The target is bovine nuclear factor of activated T-cells, cytoplasmic 1 (NFATC1).

Target sequence: PSLPALDWQLPSHSGPYELRIEVQPKSHHRAHYETEGSRGAVKASAGGHPSVQLHGYVESEPLTLQLFIGTADDRLLRPHAFYQVHRITGKTVSTASHEAVVCSTKVLEIPLLPENNMRATIDCAGILKLRNSDIELRKGETDIGRKNTRVRLVFRVHIPQPNGRTLSLQVASNPIECSQRSA

Starting antibody Fv, numbered sequentially along each chain: VH: QVQLQESGPGLVKPSETLSLTCTVSGGSISSYYVHWVRQAPGKGLEWLGVIYWSGDTDYNTPFTSRLTISVDTSKNQFSLKLSSVTAADTAVYYCARGGYSRDWKGYFDYWGQGTLVTVSS VL: EIVLTQSPDFQSVTPKEKVTITCRASQSIGSNIHWYQQKPDQSPKLLIKYASKSFSGIPSRFSGSGSGTDFTLTINSLEAEDAATYYCHQSYSLPWTFGQGTKLEIK

Computed backbone of the complex, before any changes:
Amino acid sequence: PSLPALDWQLPSHSGPYELRIEVQPKSHHRAHYETEGSRGAVKASAGGHPSVQLHGYVESEPLTLQLFIGTADDRLLRPHAFYQVHRITGKTVSTASHEAVVCSTKVLEIPLLPENNMRATIDCAGILKLRNSDIELRKGETDIGRKNTRVRLVFRVHIPQPNGRTLSLQVASNPIECSQRSA
Amino acid sequence: QVQLQESGPGLVKPSETLSLTCTVSGGSISSYYVHWVRQAPGKGLEWLGVIYWSGDTDYNTPFTSRLTISVDTSKNQFSLKLSSVTAADTAVYYCARGGYSRDWKGYFDYWGQGTLVTVSS
Amino acid sequence: EIVLTQSPDFQSVTPKEKVTITCRASQSIGSNIHWYQQKPDQSPKLLIKYASKSFSGIPSRFSGSGSGTDFTLTINSLEAEDAATYYCHQSYSLPWTFGQGTKLEIK
Repeated sequence: PSLPALDWQLPSHSGPYELRIEVQPKSHHRAHYETEGSRGAVKASAGGHPSVQLHGYVESEPLTLQLFIGTADDRLLRPHAFYQVHRITGKTVSTASHEAVVCSTKVLEIPLLPENNMRATIDCAGILKLRNSDIELRKGETDIGRKNTRVRLVFRVHIPQPNGRTLSLQVASNPIECSQRSA
Repeated sequence: QVQLQESGPGLVKPSETLSLTCTVSGGSISSYYVHWVRQAPGKGLEWLGVIYWSGDTDYNTPFTSRLTISVDTSKNQFSLKLSSVTAADTAVYYCARGGYSRDWKGYFDYWGQGTLVTVSS
Repeated sequence: EIVLTQSPDFQSVTPKEKVTITCRASQSIGSNIHWYQQKPDQSPKLLIKYASKSFSGIPSRFSGSGSGTDFTLTINSLEAEDAATYYCHQSYSLPWTFGQGTKLEIK
């Protein structure tokens, strides 16, 4: 069975399950262009990094947490046209992850393990600003760059059900301003 | 049954590049996570890094400037290159499977036999 | 980086005795600890995954316990073939690390 498209609106709670952001990101994160050096991972306000937990899951199988960059100011939550997630590596990163691409949107895949109470620390995610030449606008989109600098971290989990169907949950973070350099 | 086997030169001169191959047989490998672990003579185990099926890698901090792990899925092979070696890099090198795309594992269920690499002038 | 400290470093043991090896983590790692046995000139072999779950085909005399920072591997009636070095390994956070090892020898 196919998984929901990234622009489908999904609940954060269904039946016994709730996907929750336990530690929210800071309200500001300077993004970088691909040709610049990385600006590092998104951080939390009180120090450290955001964290996400799936509540109500009692099975022994690991799941995959998906993360992509979504809109903050649009009427509907959808993949952001101008920003994408960027995988961070190095000595400051403790969380395993790898990238995938879903319909031109980068998605970071992160383990949710029963042995960690289905909780992940998001220290592996940065934000990359796309150049105008690299942007794949959806039909009718004309808002290139200027006013569209706020994003949200969007998390998804897909939970196999005993009946063979899949239950999908989504939660979005508080908005993050990805302003340019202050100069 | 999945089997992993390391191969490569057993002797490498200082300052040169150590290059090893891990060949996988007995299973589909396009989705594997493969780790490299080494063990200096008489010493303990040291995790070097991992490559995911996506081609992404994570390296242990001391090795980030010298280590490259790669995969060639058409040959069922993983590779390790460690540049600028010294005598401290003399060790038995192992490849080990840690998991695969939808089955995140924190442990190594299959290990190669190991291959000794000696760094000597 | 999470440091794993095993105890003891070395133990000389008599067959049929109960042997206990401990592993202490420098911070809480939940149950993300795994135990390996390594006999001379052989590759490590997985014994226990996730603190207490026996890997397939491992003799029942091997068991693991603990959570948080303190973990124990127990051999409940040592056999001569159990002479080996034992390692704990954490998968809670990168970089993954091993304990320094515990060598068991037969008297």

All structures here are computed models, and every effect on binding is predicted by scoring their interfaces rather than measured.

Step 1 applies VH S54->T, VL S31->N and VL Y50->R to the starting design, which serves as the template, the best design so far. The modelled interface deteriorates sharply, and the mutations are discarded. In the template, VH S54 rests against target H98 and VL Y50 against target E115, which VL S31 only grazes. An arginine might seem a good partner for that glutamate, but the variant cannot be placed reliably on the target, so its contacts offer no explanation.

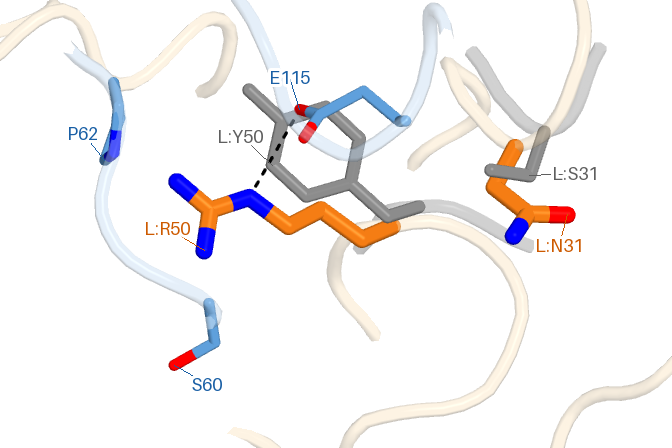
VL Y50->R and VL S31->N with target S60, P62 and E115, showing old side chains in gray, new ones in orange and target residues in blue. Only one of the repeated predictions is pictured each time, with dashes for its possible hydrogen bonds; the text counts only contacts that most of the models share.

Step 2 combines VH D56->T, VH W104->A, VL N32->Y and VL S93->F. The set is predicted to weaken binding greatly and is dropped. VH W104 ordinarily lies against target P62, H98, E109, I110 and P111 and hydrogen bonds to T64. VH D56 meets target R87, H98 and the E99 backbone, while VL N32 and VL S93 contact target N116 and S94, respectively. Alanine cannot replace the broad indole surface, which makes it a plausible cause, but four residues change together and the resulting pose is uncertain.

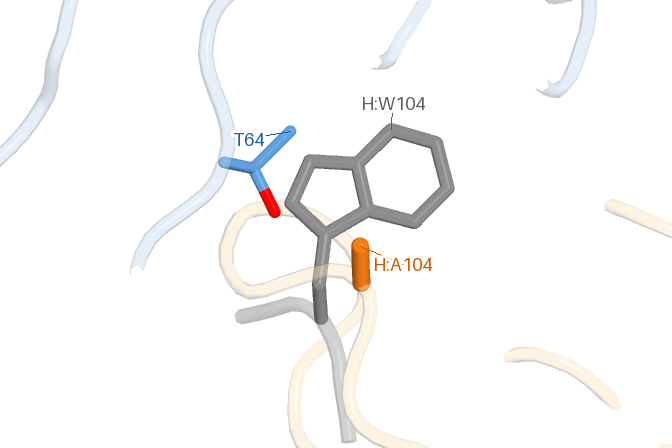
VH W104->A with target T64, the earlier binder superimposed on the new pose.

Step 3 introduces W53->Y, S101->R, R102->Y and K105->R, all in VH. The modelled interface improves, and this variant becomes the template. VH Y53 preserves the tryptophan's contact with target H98 and adds a hydrogen bond to target E109. VH R101 forms a salt bridge to the same glutamate, where serine had no lasting contact. VH Y102 only skims the target, VH R105 has no stable partner, and VH S54 loosens from target H98. Pairing the carboxylate with a donor and a positive charge probably helps, although no mutation is tested alone.

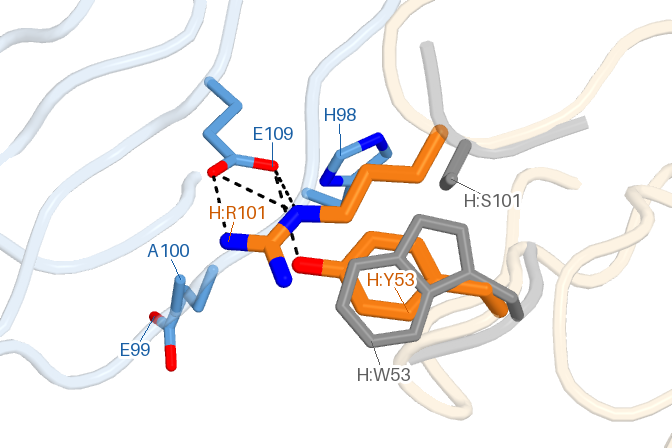
VH W53->Y and VH S101->R with target H98, E99, A100 and E109.

Step 4 makes the single mutation VH Y102->H, which is predicted to be neutral and is not retained. Histidine hydrogen bonds to target E109, which tyrosine only brushed, but the salt bridge from VH R101 disappears. Packing also shifts, with VH Y52 gaining target A96 and VH S54 replacing VH Y33 against target H98. These exchanges appear to cancel.

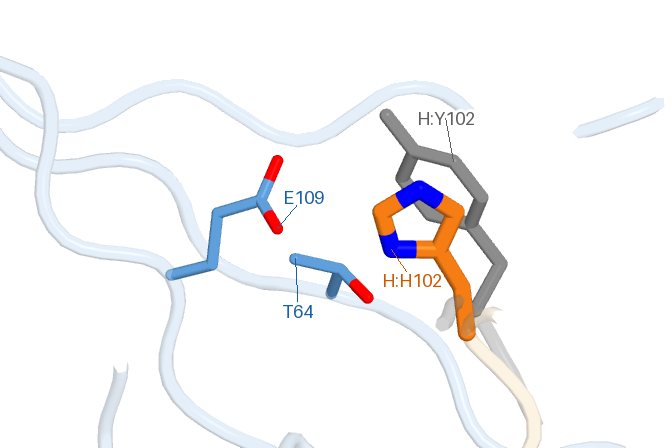
VH Y102->H with target T64 and E109.

In step 5, VH S54->R leaves the score about level, so the template stands. The longer side chain lies along target E99 and A100 and hydrogen bonds to the E99 backbone, whereas serine made only glancing contact. Across the interface, however, VL N32 and VL Y92 both release target N116. A local gain can apparently be offset at a distance.

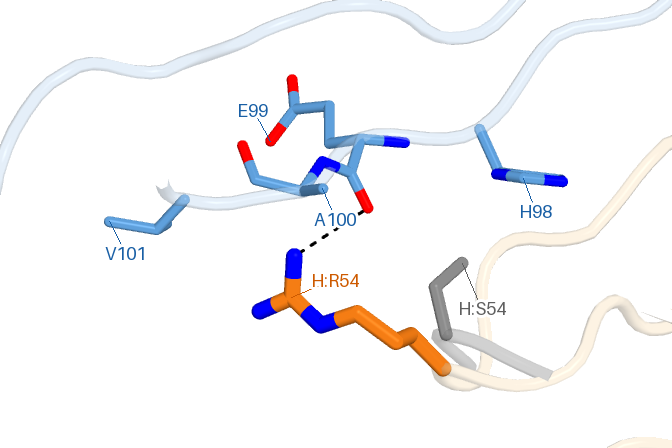
VH S54->R with target H98, E99, A100 and V101.

Step 6 tests VH Y102->S, VH G106->A and VL S91->Y. Together they are predicted to be neutral, and none is carried forward. Neither VH position engages the target much before or after. VL Y91 reaches target L113 and hydrogen bonds to E115, contacts that serine lacked, and VH W104 gains target A96 and S97. Meanwhile target E115 loses its packing with VL Y50 and its salt bridge with VL K53, which may cancel the benefit.

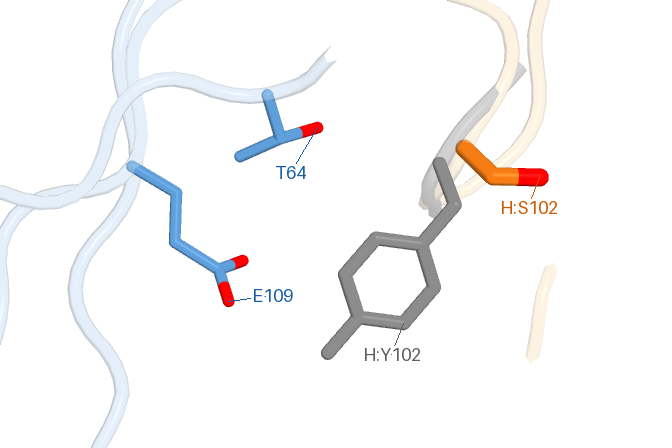
VH Y102->S with target T64 and E109.

Step 7 joins VL S91->Y to VH Y107->A and VH Y110->I. The variant is far inferior by the score and is set aside. None of the three original residues holds a stable contact with the target, and the new complex is too uncertain to interpret. Because VL Y91 is tolerated in step 6, suspicion falls on removing the two VH tyrosines, which may support the loop that presents VH W104.

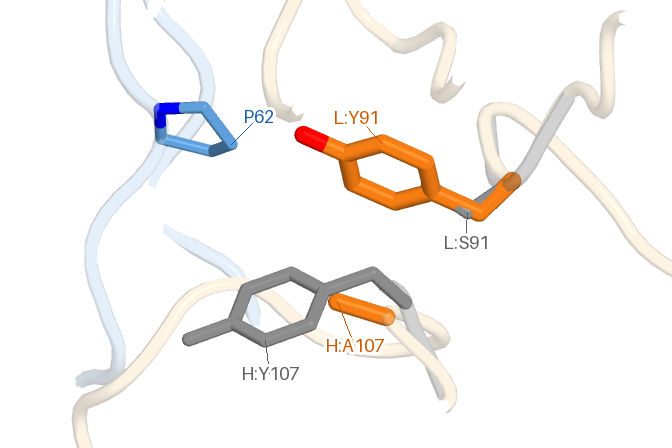
VL S91->Y and VH Y107->A with target P62, the earlier binder superimposed on the new pose.

Step 8 brings in VH V34->W, VH V50->I, VH Y102->S and VL Y50->S. The combination is predicted to strengthen binding slightly and becomes the template. VL S50 adds a hydrogen bond to target E115, where tyrosine only packed, and VL S31 gains a backbone-to-backbone bond with the same residue. VH positions 34 and 50 still lack steady target contacts, and VH S102 remains marginal. The bonds from VH Y33 to target H98 and from VH Y53 to target E109 are lost. Closer polar pairing around target E115 may narrowly outweigh these losses.

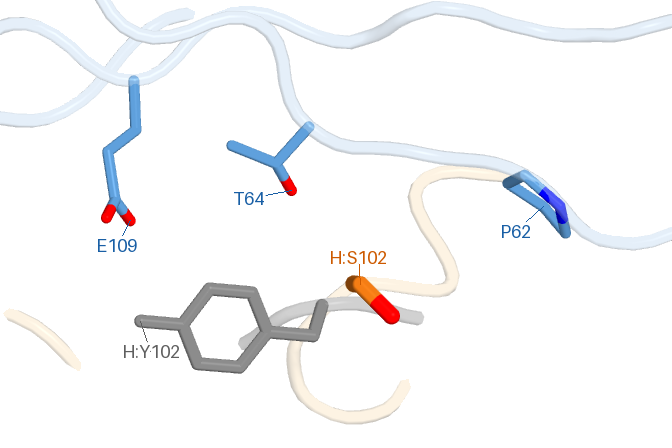
VH Y102->S with target P62, T64 and E109.

Step 9 comprises VH T57->W, VH S102->Y, VH R105->M and VL N32->H. It is predicted to be strongly deleterious, and the template is unchanged. In that template, VH R105 now forms a salt bridge with target E115, VL N32 bonds to the E115 backbone, and the VH T57 backbone bonds to target R87. Methionine cannot supply the charge for that bridge, but without a dependable model of the variant, the loss cannot be assigned to one mutation.

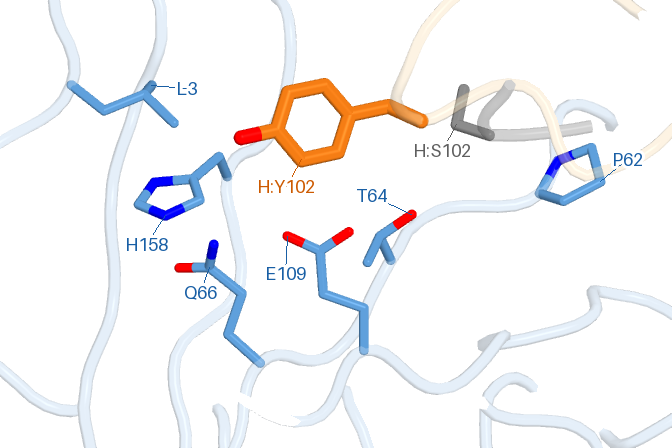
VH S102->Y with target residues including P62, T64, Q66 and E109.

With VH S102->L, VH D103->F, VL S31->L and VL N32->Y in step 10, the modelled interface deteriorates severely, and the set is rejected. The binder adopts a different pose. VH F103 covers target P62, L63, T64 and P111, and VH L102 reaches target L3 and T64, where both predecessors made only faint contact. VL positions 31 and 32 give up their bonds to the target E115 backbone, although VL Y32 still hydrogen bonds to that residue. The added hydrophobic contact seems not to compensate for leaving the earlier arrangement.

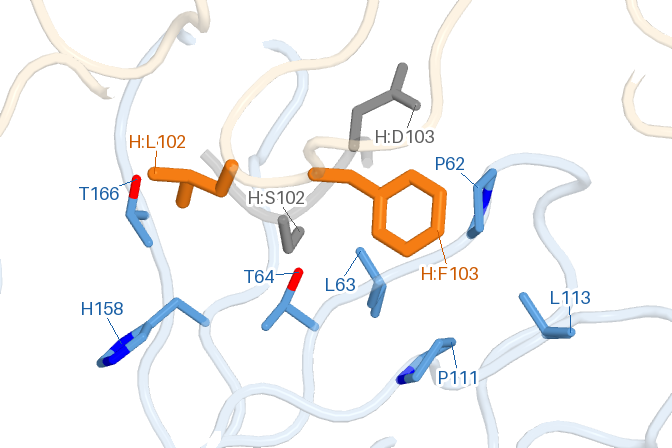
VH D103->F and VH S102->L with target P62, L63, T64 and P111, the earlier binder superimposed on the new pose.

Step 11 makes VH G106->F, VL G30->Y, VL S50->A and VL S91->Y. The result is slightly superior by the score and is adopted as the template. Two rings reach surface that the small residues did not: VH F106 meets target A96, and VL Y91 lies against target L113 while hydrogen bonding to E115. VL Y30 and VL A50 touch the target only lightly. VL positions 31, 32 and 50 lose their bonds to target E115, but VL N32 regains target N116, VH Y53 regains target E109, and VL W96 picks up target A96. The small net gain belongs to the group as a whole.

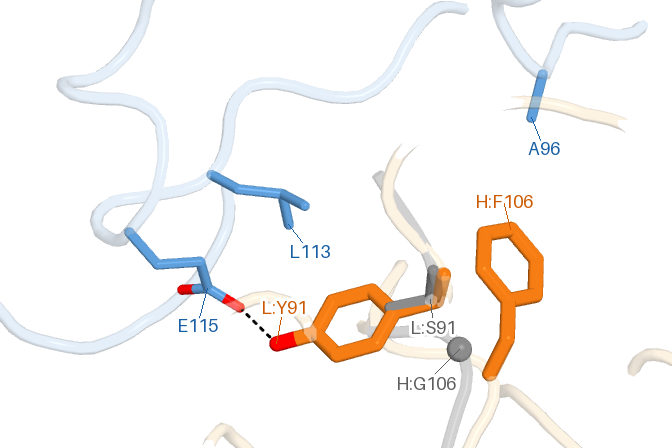
VL S91->Y and VH G106->F with target A96, L113 and E115.

Step 12 examines Y33->F, Y53->F and F106->M in VH. Predicted binding is essentially unchanged, and the template is kept. Both new phenylalanines still contact target H98, although VH F53 has no hydroxyl to offer target E109. VH M106 loses target A96, which VH W104 now contacts. The rings at VH 33 and 53 therefore seem to serve adequately without their hydroxyls.

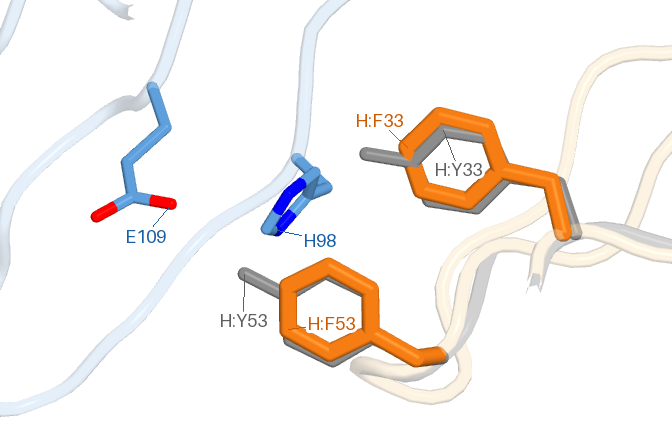
VH Y53->F and VH Y33->F with target H98 and E109.

Step 13 pairs VH S31->D with VH F106->M, a combination predicted to be neutral and not taken forward. VH position 31 has no persistent target contact in either form. Target A96 again passes from VH position 106 to VH W104, and VH S102 gains a hydrogen bond to target T64. Such compensation may explain why the phenylalanine is replaceable.

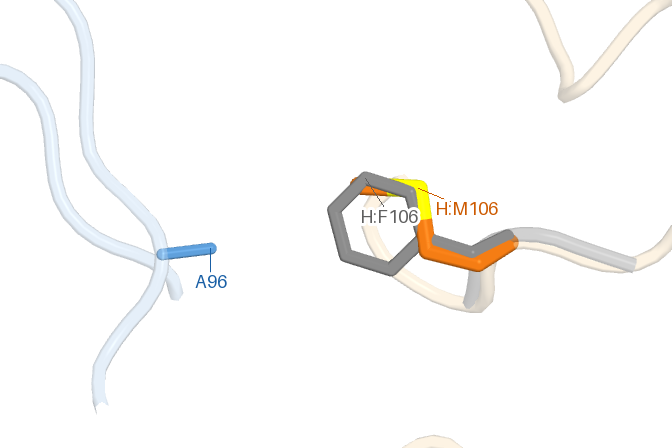
VH F106->M with target A96.

In step 14, VL N32->Y alone leaves the modelled interface about as favorable as before, and the template stays. Tyrosine preserves the hydrogen bond to target N116 and adds packing against target L113, E115 and N116, while VL Y30 replaces VL Y92 against N116. The contacts do not show why the extra packing brings no gain. This tolerance suggests that the mutation does not by itself account for steps 2 and 10, although their templates differ.

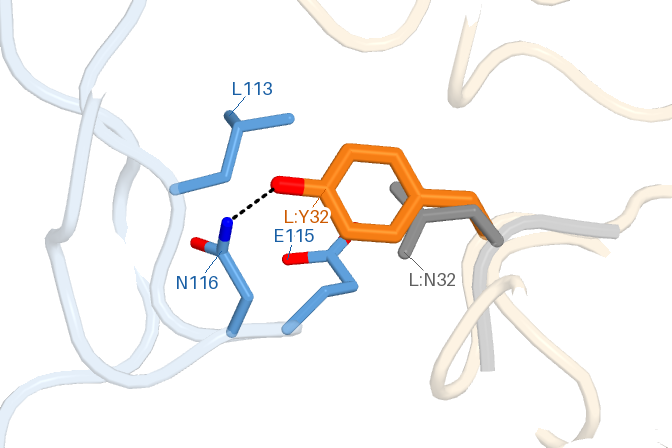
VL N32->Y with target L113, E115 and N116.

The best design is the template from step 11, which is far superior to the start by the score and has a confidently modelled interface. It carries V34->W, V50->I, W53->Y, S101->R, R102->S, K105->R and G106->F in VH, and G30->Y, Y50->A and S91->Y in VL.

Final design: VH: QVQLQESGPGLVKPSETLSLTCTVSGGSISSYYWHWVRQAPGKGLEWLGIIYYSGDTDYNTPFTSRLTISVDTSKNQFSLKLSSVTAADTAVYYCARGGYRSDWRFYFDYWGQGTLVTVSS VL: EIVLTQSPDFQSVTPKEKVTITCRASQSIYSNIHWYQQKPDQSPKLLIKAASKSFSGIPSRFSGSGSGTDFTLTINSLEAEDAATYYCHQYYSLPWTFGQGTKLEIK

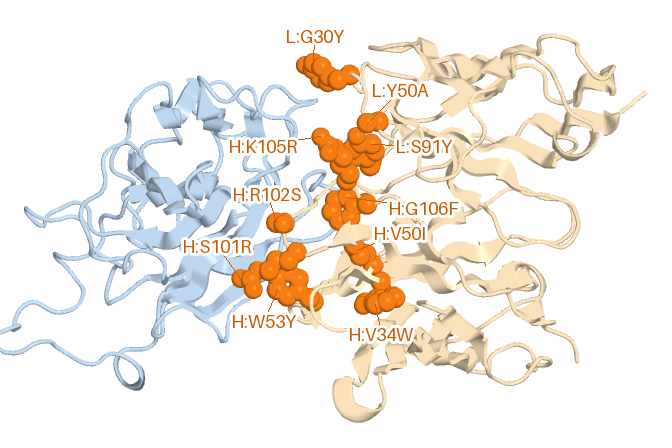
The whole final complex, with the target in pale blue, the binder in pale orange and side chains that differ from the start as orange spheres.

Against this target, the predictions favor an aromatic cluster around target H98, supplied by VH 33, 52 and 53, together with VH W104 spanning target H98 and E109 to P111 and bonding to T64. On one flank, VH D56, the VH T57 backbone and the negative charge of VH D58 engage target R87. On the other, target E115 accepts a positive charge from VH R105 and a hydrogen bond from VL Y91, whose ring covers target L113. VL 32 offers target N116 a hydrogen bond as either asparagine or tyrosine, the VL L94 backbone pairs with target S94, and nonpolar side chains cover target A96.

The predictions tolerate some variation at VH 54, 102 and 106. They disfavor the combinations that strip large side chains from VH 104 or from VH 107 and 110, remove the charge at VH 105, put arginine at VL 50, or crowd VH 102, VH 103 and VL 31 with hydrophobic residues, though none of these changes is tested alone. A new contact is best judged together with the contacts it displaces.